# Side-chain replacements in a minibinder for an AMMECR1 domain protein

The target is an AMMECR1 domain-containing protein from the Parcubacteria group.

Target sequence: MNAPAKLAKMVAEYYVKTQTAPDLSGQQPAELLLQRACYVYLYQKPGQRLRAVFGRPLPQCNNLAQEITANTIAAISQSKHITIRRADLSSISYSVAVLDAVQRINDYHHLDPHRYGLYLLSDQGKTSVILPQRPGIETAQDQFATALRESGINLRQEAISLYRFGVQYYD

Starting binder sequence: MIDLNDPFMLVFLSILLSKGGFSLEEINKIINSLSDESLFKVLKAYDEFYDSGDFSEEAQKEFVRKYRKIIEEALQ

All structures and binding outcomes here come from computation, not measurement.

## Ile15Phe

Ile15, in the binder's first helix, rests against target Tyr108 and Gln141. With phenylalanine here, predicted binding is greatly improved, and the mutant becomes the current lead. The ring keeps these contacts and also reaches target Ala140 and Phe144. It probably fills a largely nonpolar space between helices that isoleucine only partly occupies.

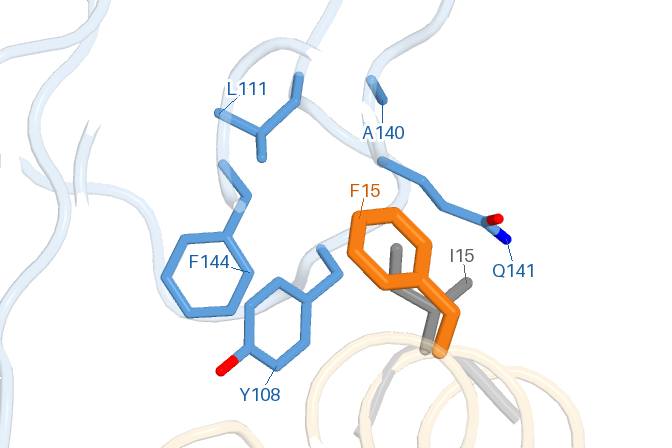
Ile15Phe, with the old side chain in gray, the new one in orange, and target Tyr108, Leu111, Ala140, Gln141 and Phe144 in blue. Only one of the repeated predictions is pictured each time, with dashes for its possible hydrogen bonds; some don't hold up in repeat predictions, and the text doesn't count them.

## Phe12Glu

Binder Phe12, a turn earlier in the same helix, lies against target Gln141. Glutamate leaves predicted binding essentially unchanged, so the current lead stays. Glu12 only grazes Gln141, while binder Asn32 gains a hydrogen bond to the backbone of target Glu158. The ring at position 12 seems to contribute little.

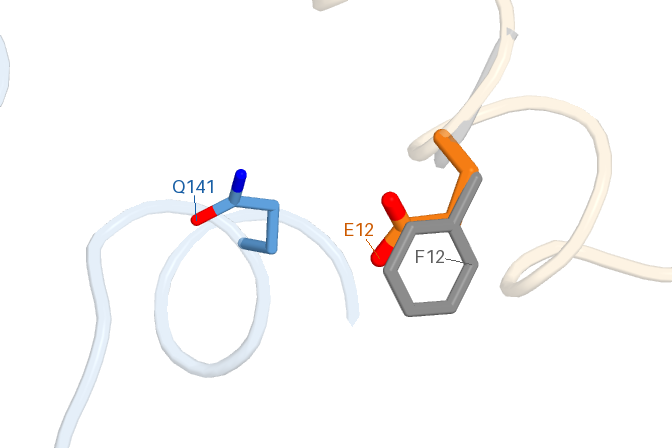
Phe12Glu beside target Gln141.

## Phe15Tyr and Asn32Tyr

Binder Phe15 sits among target Tyr108, Ala140, Gln141 and Phe144, and Asn32, in the second helix, hydrogen-bonds to the backbone of target Leu155. When both become tyrosine, predicted affinity decreases sharply, and the pair is dropped. The mutant has no reliably modelled binding position. A hydroxyl at 15 may be buried without a partner, or a ring at 32 may spoil the backbone contact, but the two effects cannot be separated.

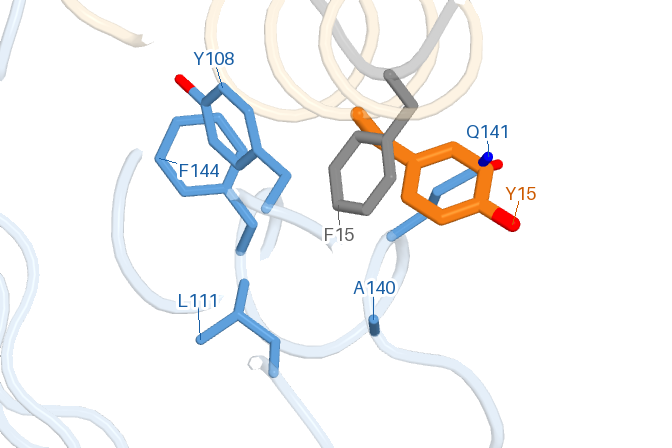
Phe15Tyr laid onto the earlier design's pose, with target Tyr108, Ala140, Gln141 and Phe144.

## Ile27Leu and Ile31Tyr

In the binder's second helix, Ile27 touches target Tyr108. Ile31 lies against target Leu155 and Arg156 and makes a backbone hydrogen bond to the latter. Predicted binding is strongly reduced, and neither replacement is kept. The new contacts are uncertain. Tyrosine is the larger change and could crowd the target loop, although leucine's different branching may also matter.

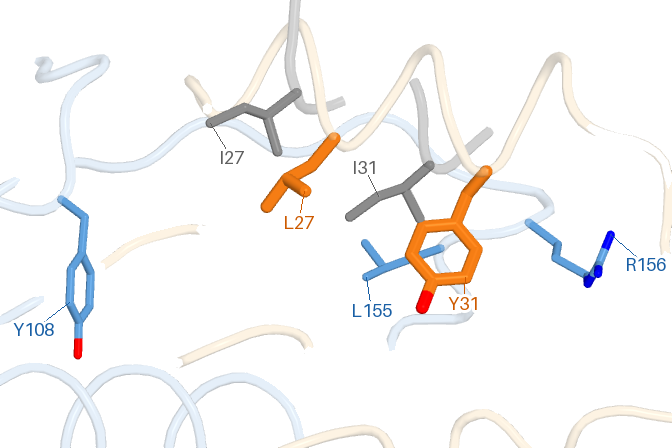
Ile27Leu and Ile31Tyr with target Tyr108, Leu155 and Arg156.

## Leu10Ala and Asp36Asn

Leu10, in the binder's first helix, contacts target Leu155 and Arg156, while Asp36, in the third, forms a salt bridge with that arginine. This mutant shows a large decrease in predicted affinity and is set aside. No dependable complex emerges. Alanine removes nonpolar surface and asparagine removes the negative charge, so either or both could loosen the hold on Arg156.

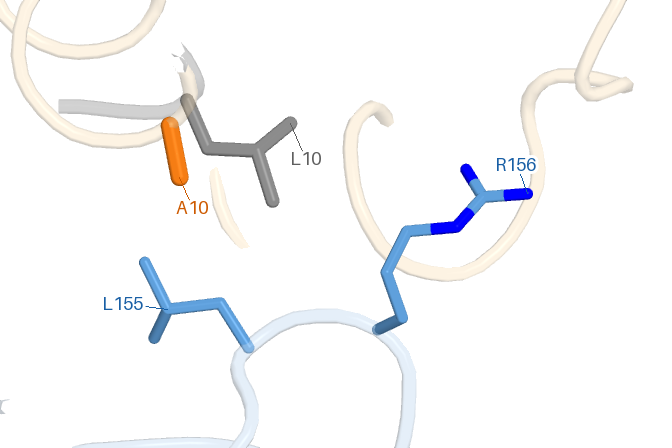
Leu10Ala near target Leu155 and Arg156.

## Phe15Val

Here the only replacement is at binder Phe15, whose ring spans target Tyr108, Ala140, Gln141 and Phe144. Valine greatly reduces predicted binding, and phenylalanine stays. The mutant cannot be placed with confidence. Valine is nonpolar but smaller even than the original isoleucine, which suggests that this site needs size as well as hydrophobicity.

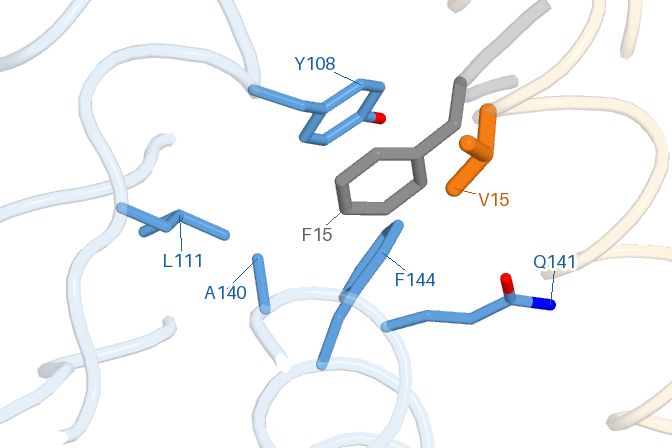
Phe15Val among target Tyr108, Ala140, Gln141 and Phe144.

## Leu4Tyr and Leu24Glu

Binder Leu4, in the N-terminal loop, just brushes target Arg156. Leu24, in the second helix, touches target Asn106, Tyr108, Ile160 and Leu162, and its backbone hydrogen-bonds to that of Asn106. Predicted affinity decreases steeply, so the current lead stands. The mutant's position on the target is unresolved. Burying a carboxylate against nonpolar residues is a plausible cause, though Tyr4 may share the blame.

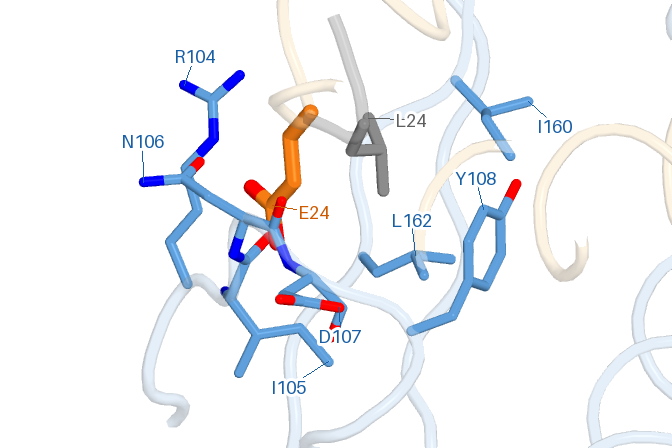
Leu24Glu laid onto the earlier design's pose, with target Asn106, Tyr108, Ile160 and Leu162.

## Phe12Ala

This replacement cuts binder Phe12, which leans on target Gln141, down to a methyl group. Predicted binding is about the same, and the mutant is not adopted. Ala12 hardly reaches Gln141. Elsewhere, binder Pro7 gains contact with target Leu148, Ser18 loses its packing against target Tyr108, and Leu24 loses its backbone bond to target Asn106. Since both alanine and glutamate are tolerated, position 12 is probably peripheral.

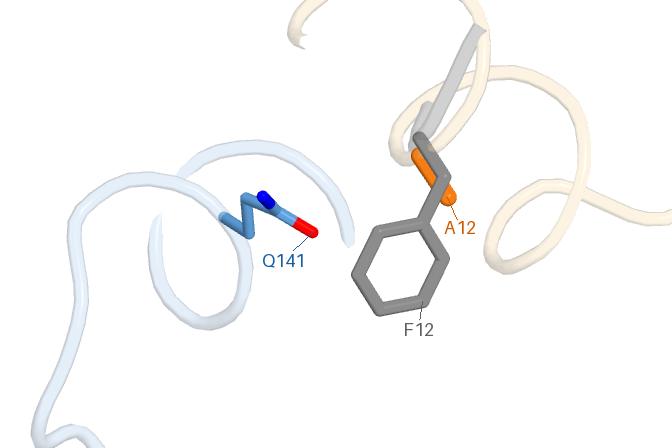
Phe12Ala beside target Gln141.

## Leu10Ala and Ile27Trp

Binder Leu10 covers target Leu155 and Arg156, and binder Ile27 adjoins target Tyr108. Shrinking the first and enlarging the second reduces predicted binding by a wide margin, and both replacements are discarded. No trustworthy contacts can be assigned. Both mutants containing Leu10Ala fare poorly, hinting that the leucine matters, but it is never replaced alone, and tryptophan could simply be too bulky.

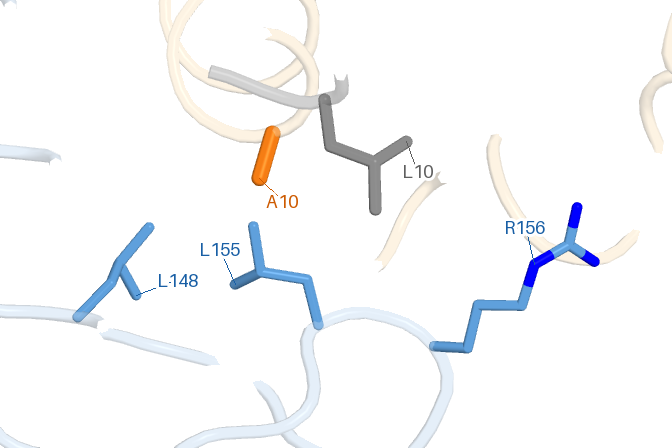
Leu10Ala with target Leu148, Leu155 and Arg156.

## Lys19Leu and Asn28Val

Lys19, in the binder's first helix, touches target His109. Asn28, in the second, lies against target Ala159 and hydrogen-bonds to the backbone of Ile160, a strand residue. With both made nonpolar, predicted affinity decreases greatly, and the current lead is retained. The modelled complex is too uncertain to read. Valine cannot make a side-chain hydrogen bond and suits helices poorly, but the loss of lysine may contribute too.

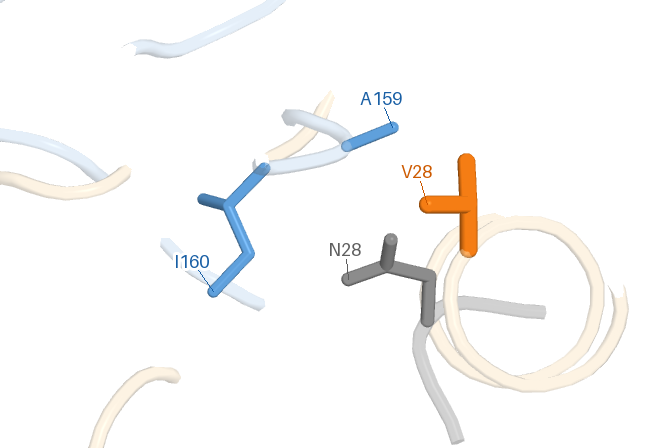
Asn28Val laid onto the earlier design's pose, with target Ala159 and Ile160.

## Phe15Arg

Arginine offers a long, charged side chain in place of the binder ring that meets target Tyr108, Ala140, Gln141 and Phe144. Predicted binding is severely reduced, so Phe15 remains. No well-defined binding mode is found. Length is apparently not enough, as a guanidinium group would have to give up water to enter this mostly nonpolar site.

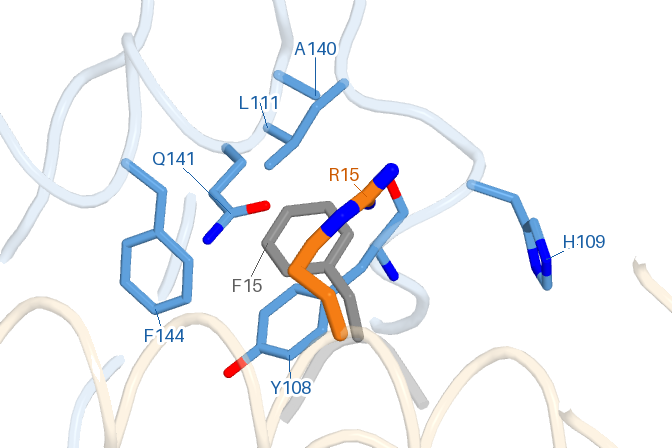
Phe15Arg among target Tyr108, His109, Ala140, Gln141 and Phe144.

## Leu24Lys

Binder Leu24, which contacts target Asn106, Tyr108, Ile160 and Leu162, is now replaced on its own. The result is a large decrease in predicted affinity, and lysine is not kept. Where this mutant would sit is unclear. Together with the glutamate-containing mutant, it suggests that the patch disfavors charge of either sign.

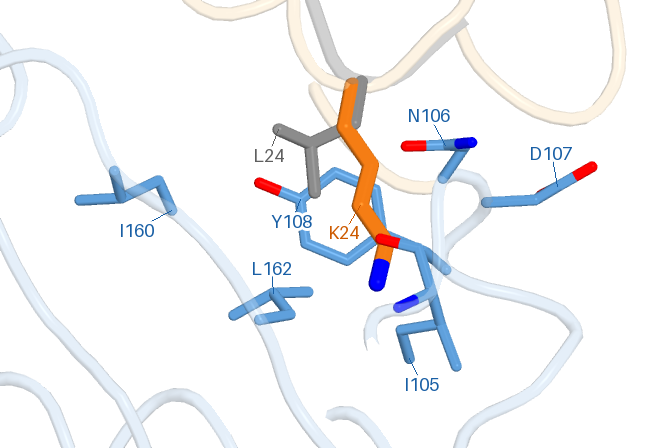
Leu24Lys laid onto the earlier design's pose, with target Asn106, Tyr108, Ile160 and Leu162.

## Ser14Thr

Ser14, in the binder's first helix, sits against target Tyr108. Predicted binding is effectively unchanged by threonine, and the current lead keeps its serine. Thr14 touches the same tyrosine, so the added methyl group seems to fit without finding a new partner.

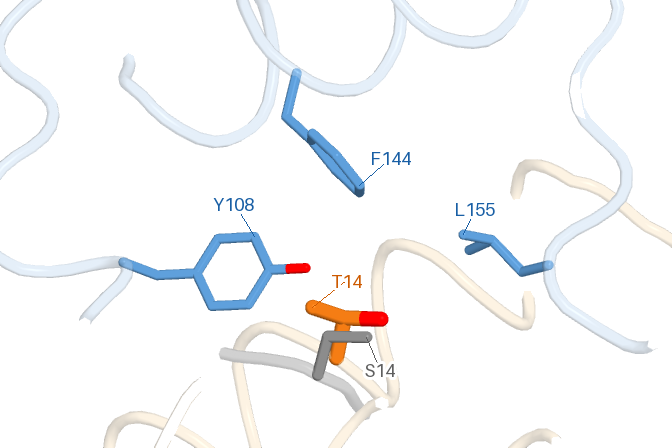
Ser14Thr with target Tyr108, Phe144 and Leu155.

## Val11Ala and Ser18Tyr

Both positions lie in the binder's first helix. Val11 contacts target Gln141, Phe144 and Ala145, while Ser18 touches target Tyr108 and hydrogen-bonds to Asp107 and His109. Predicted affinity increases clearly, and this mutant becomes the current lead.

Ala11 keeps Phe144 and Ala145 but leaves Gln141. Tyr18 gives up the bond to His109, retains the one to Asp107, and rests against both Asp107 and Tyr108. Binder Asn5 gains a hydrogen bond to target Asn154, and Pro7 meets target Leu148 and Arg149. Meanwhile, binder Leu24 loses target Leu162 and its backbone bond to Asn106, and Ile27 loses target Tyr108. Alanine may let the helix settle closer while tyrosine covers more surface, but neither can be credited alone.

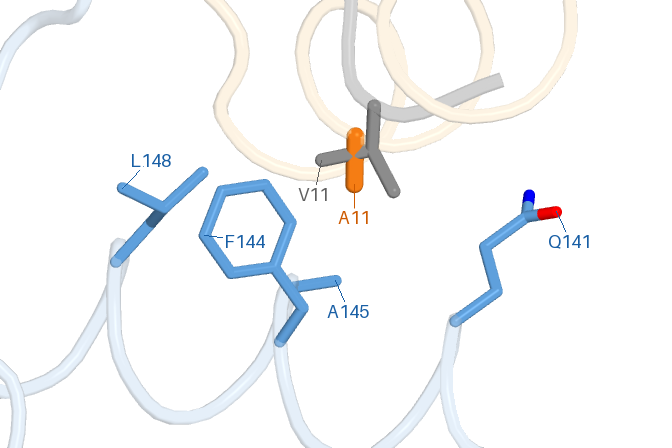
Val11Ala with target Gln141, Phe144, Ala145 and Leu148.

## Leu24Phe

In the current lead, binder Leu24 touches target Asn106, Asp107 and Tyr108. Phenylalanine brings no appreciable change in predicted binding, and leucine stays. The ring contacts target Asn106, Tyr108, Ile160 and Leu162, and binder Ile27 regains Tyr108. This site seems to accept either nonpolar side chain, though the wider reach brings no evident benefit.

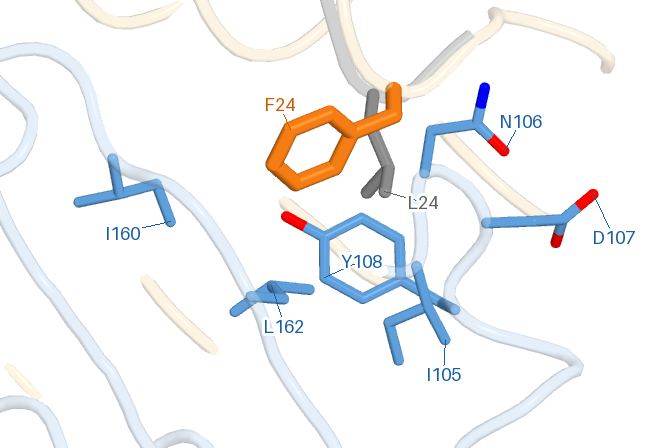
Leu24Phe with target Asn106, Asp107, Tyr108, Ile160 and Leu162.

## Leu34Gln

Leu34, in the loop between the binder's second and third helices, makes a backbone hydrogen bond to target Arg156. Predicted binding is heavily reduced with glutamine, which is not carried forward. The mutant lacks a reliable pose. The original contact does not explain this, since glutamine has the same backbone atoms. Perhaps the leucine supports the binder's own core and holds the loop in place.

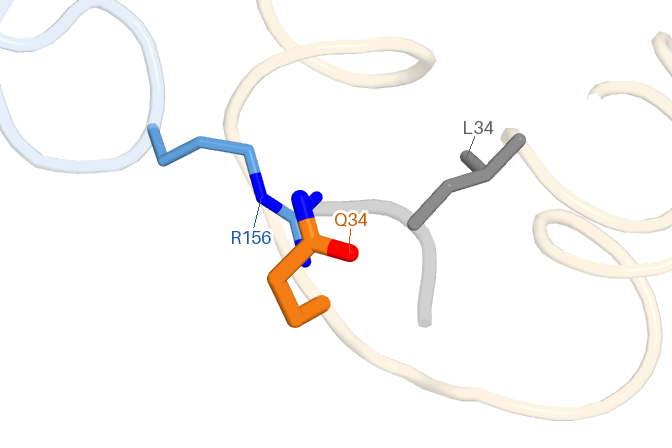
Leu34Gln laid onto the earlier design's pose, with target Arg156.

## The final design

The best design combines Val11Ala, Ile15Phe and Ser18Tyr. Its predicted binding is greatly improved over the start, and its interface is modelled with confidence.

Final binder sequence: MIDLNDPFMLAFLSFLLYKGGFSLEEINKIINSLSDESLFKVLKAYDEFYDSGDFSEEAQKEFVRKYRKIIEEALQ

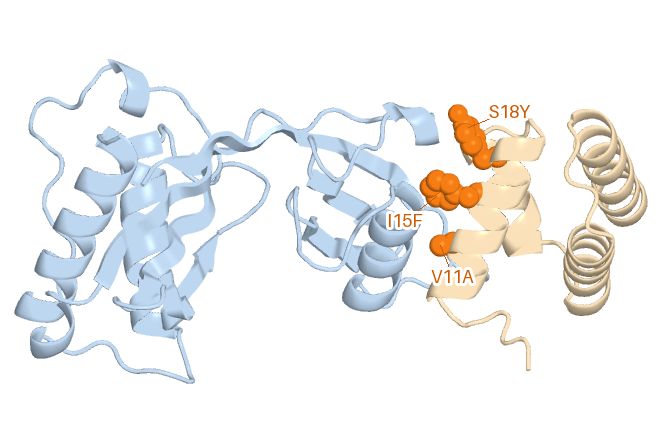
The whole final complex, with the target in pale blue, the binder in pale orange, and side chains that differ from the start as orange spheres.

## What the target wants from a binder

The predictions most clearly favor phenylalanine at binder position 15, against target Tyr108, Ala140, Gln141 and Phe144. They also favor alanine at 11 paired with tyrosine at 18, and leucine or phenylalanine at 24, beside target Asn106 and Tyr108. Position 12 is permissive, and 14 accepts serine or threonine.

The other main anchor is the target loop around Leu155 and Arg156. It meets the nonpolar binder residues Leu10, Ile31 and Leu39, the hydrogen-bonding Asn32, the backbone of Leu34 and the charge of Asp36, with Asn28 nearby on target Ala159. These are sensible to preserve, although Leu39 is untested and only Leu34 is replaced alone.

The predictions argue against a small side chain at 15, charge at 15 or 24, and glutamine at 34. More tentatively, they disfavor trimming Leu10 or placing large aromatic rings at 27, 31 or 32.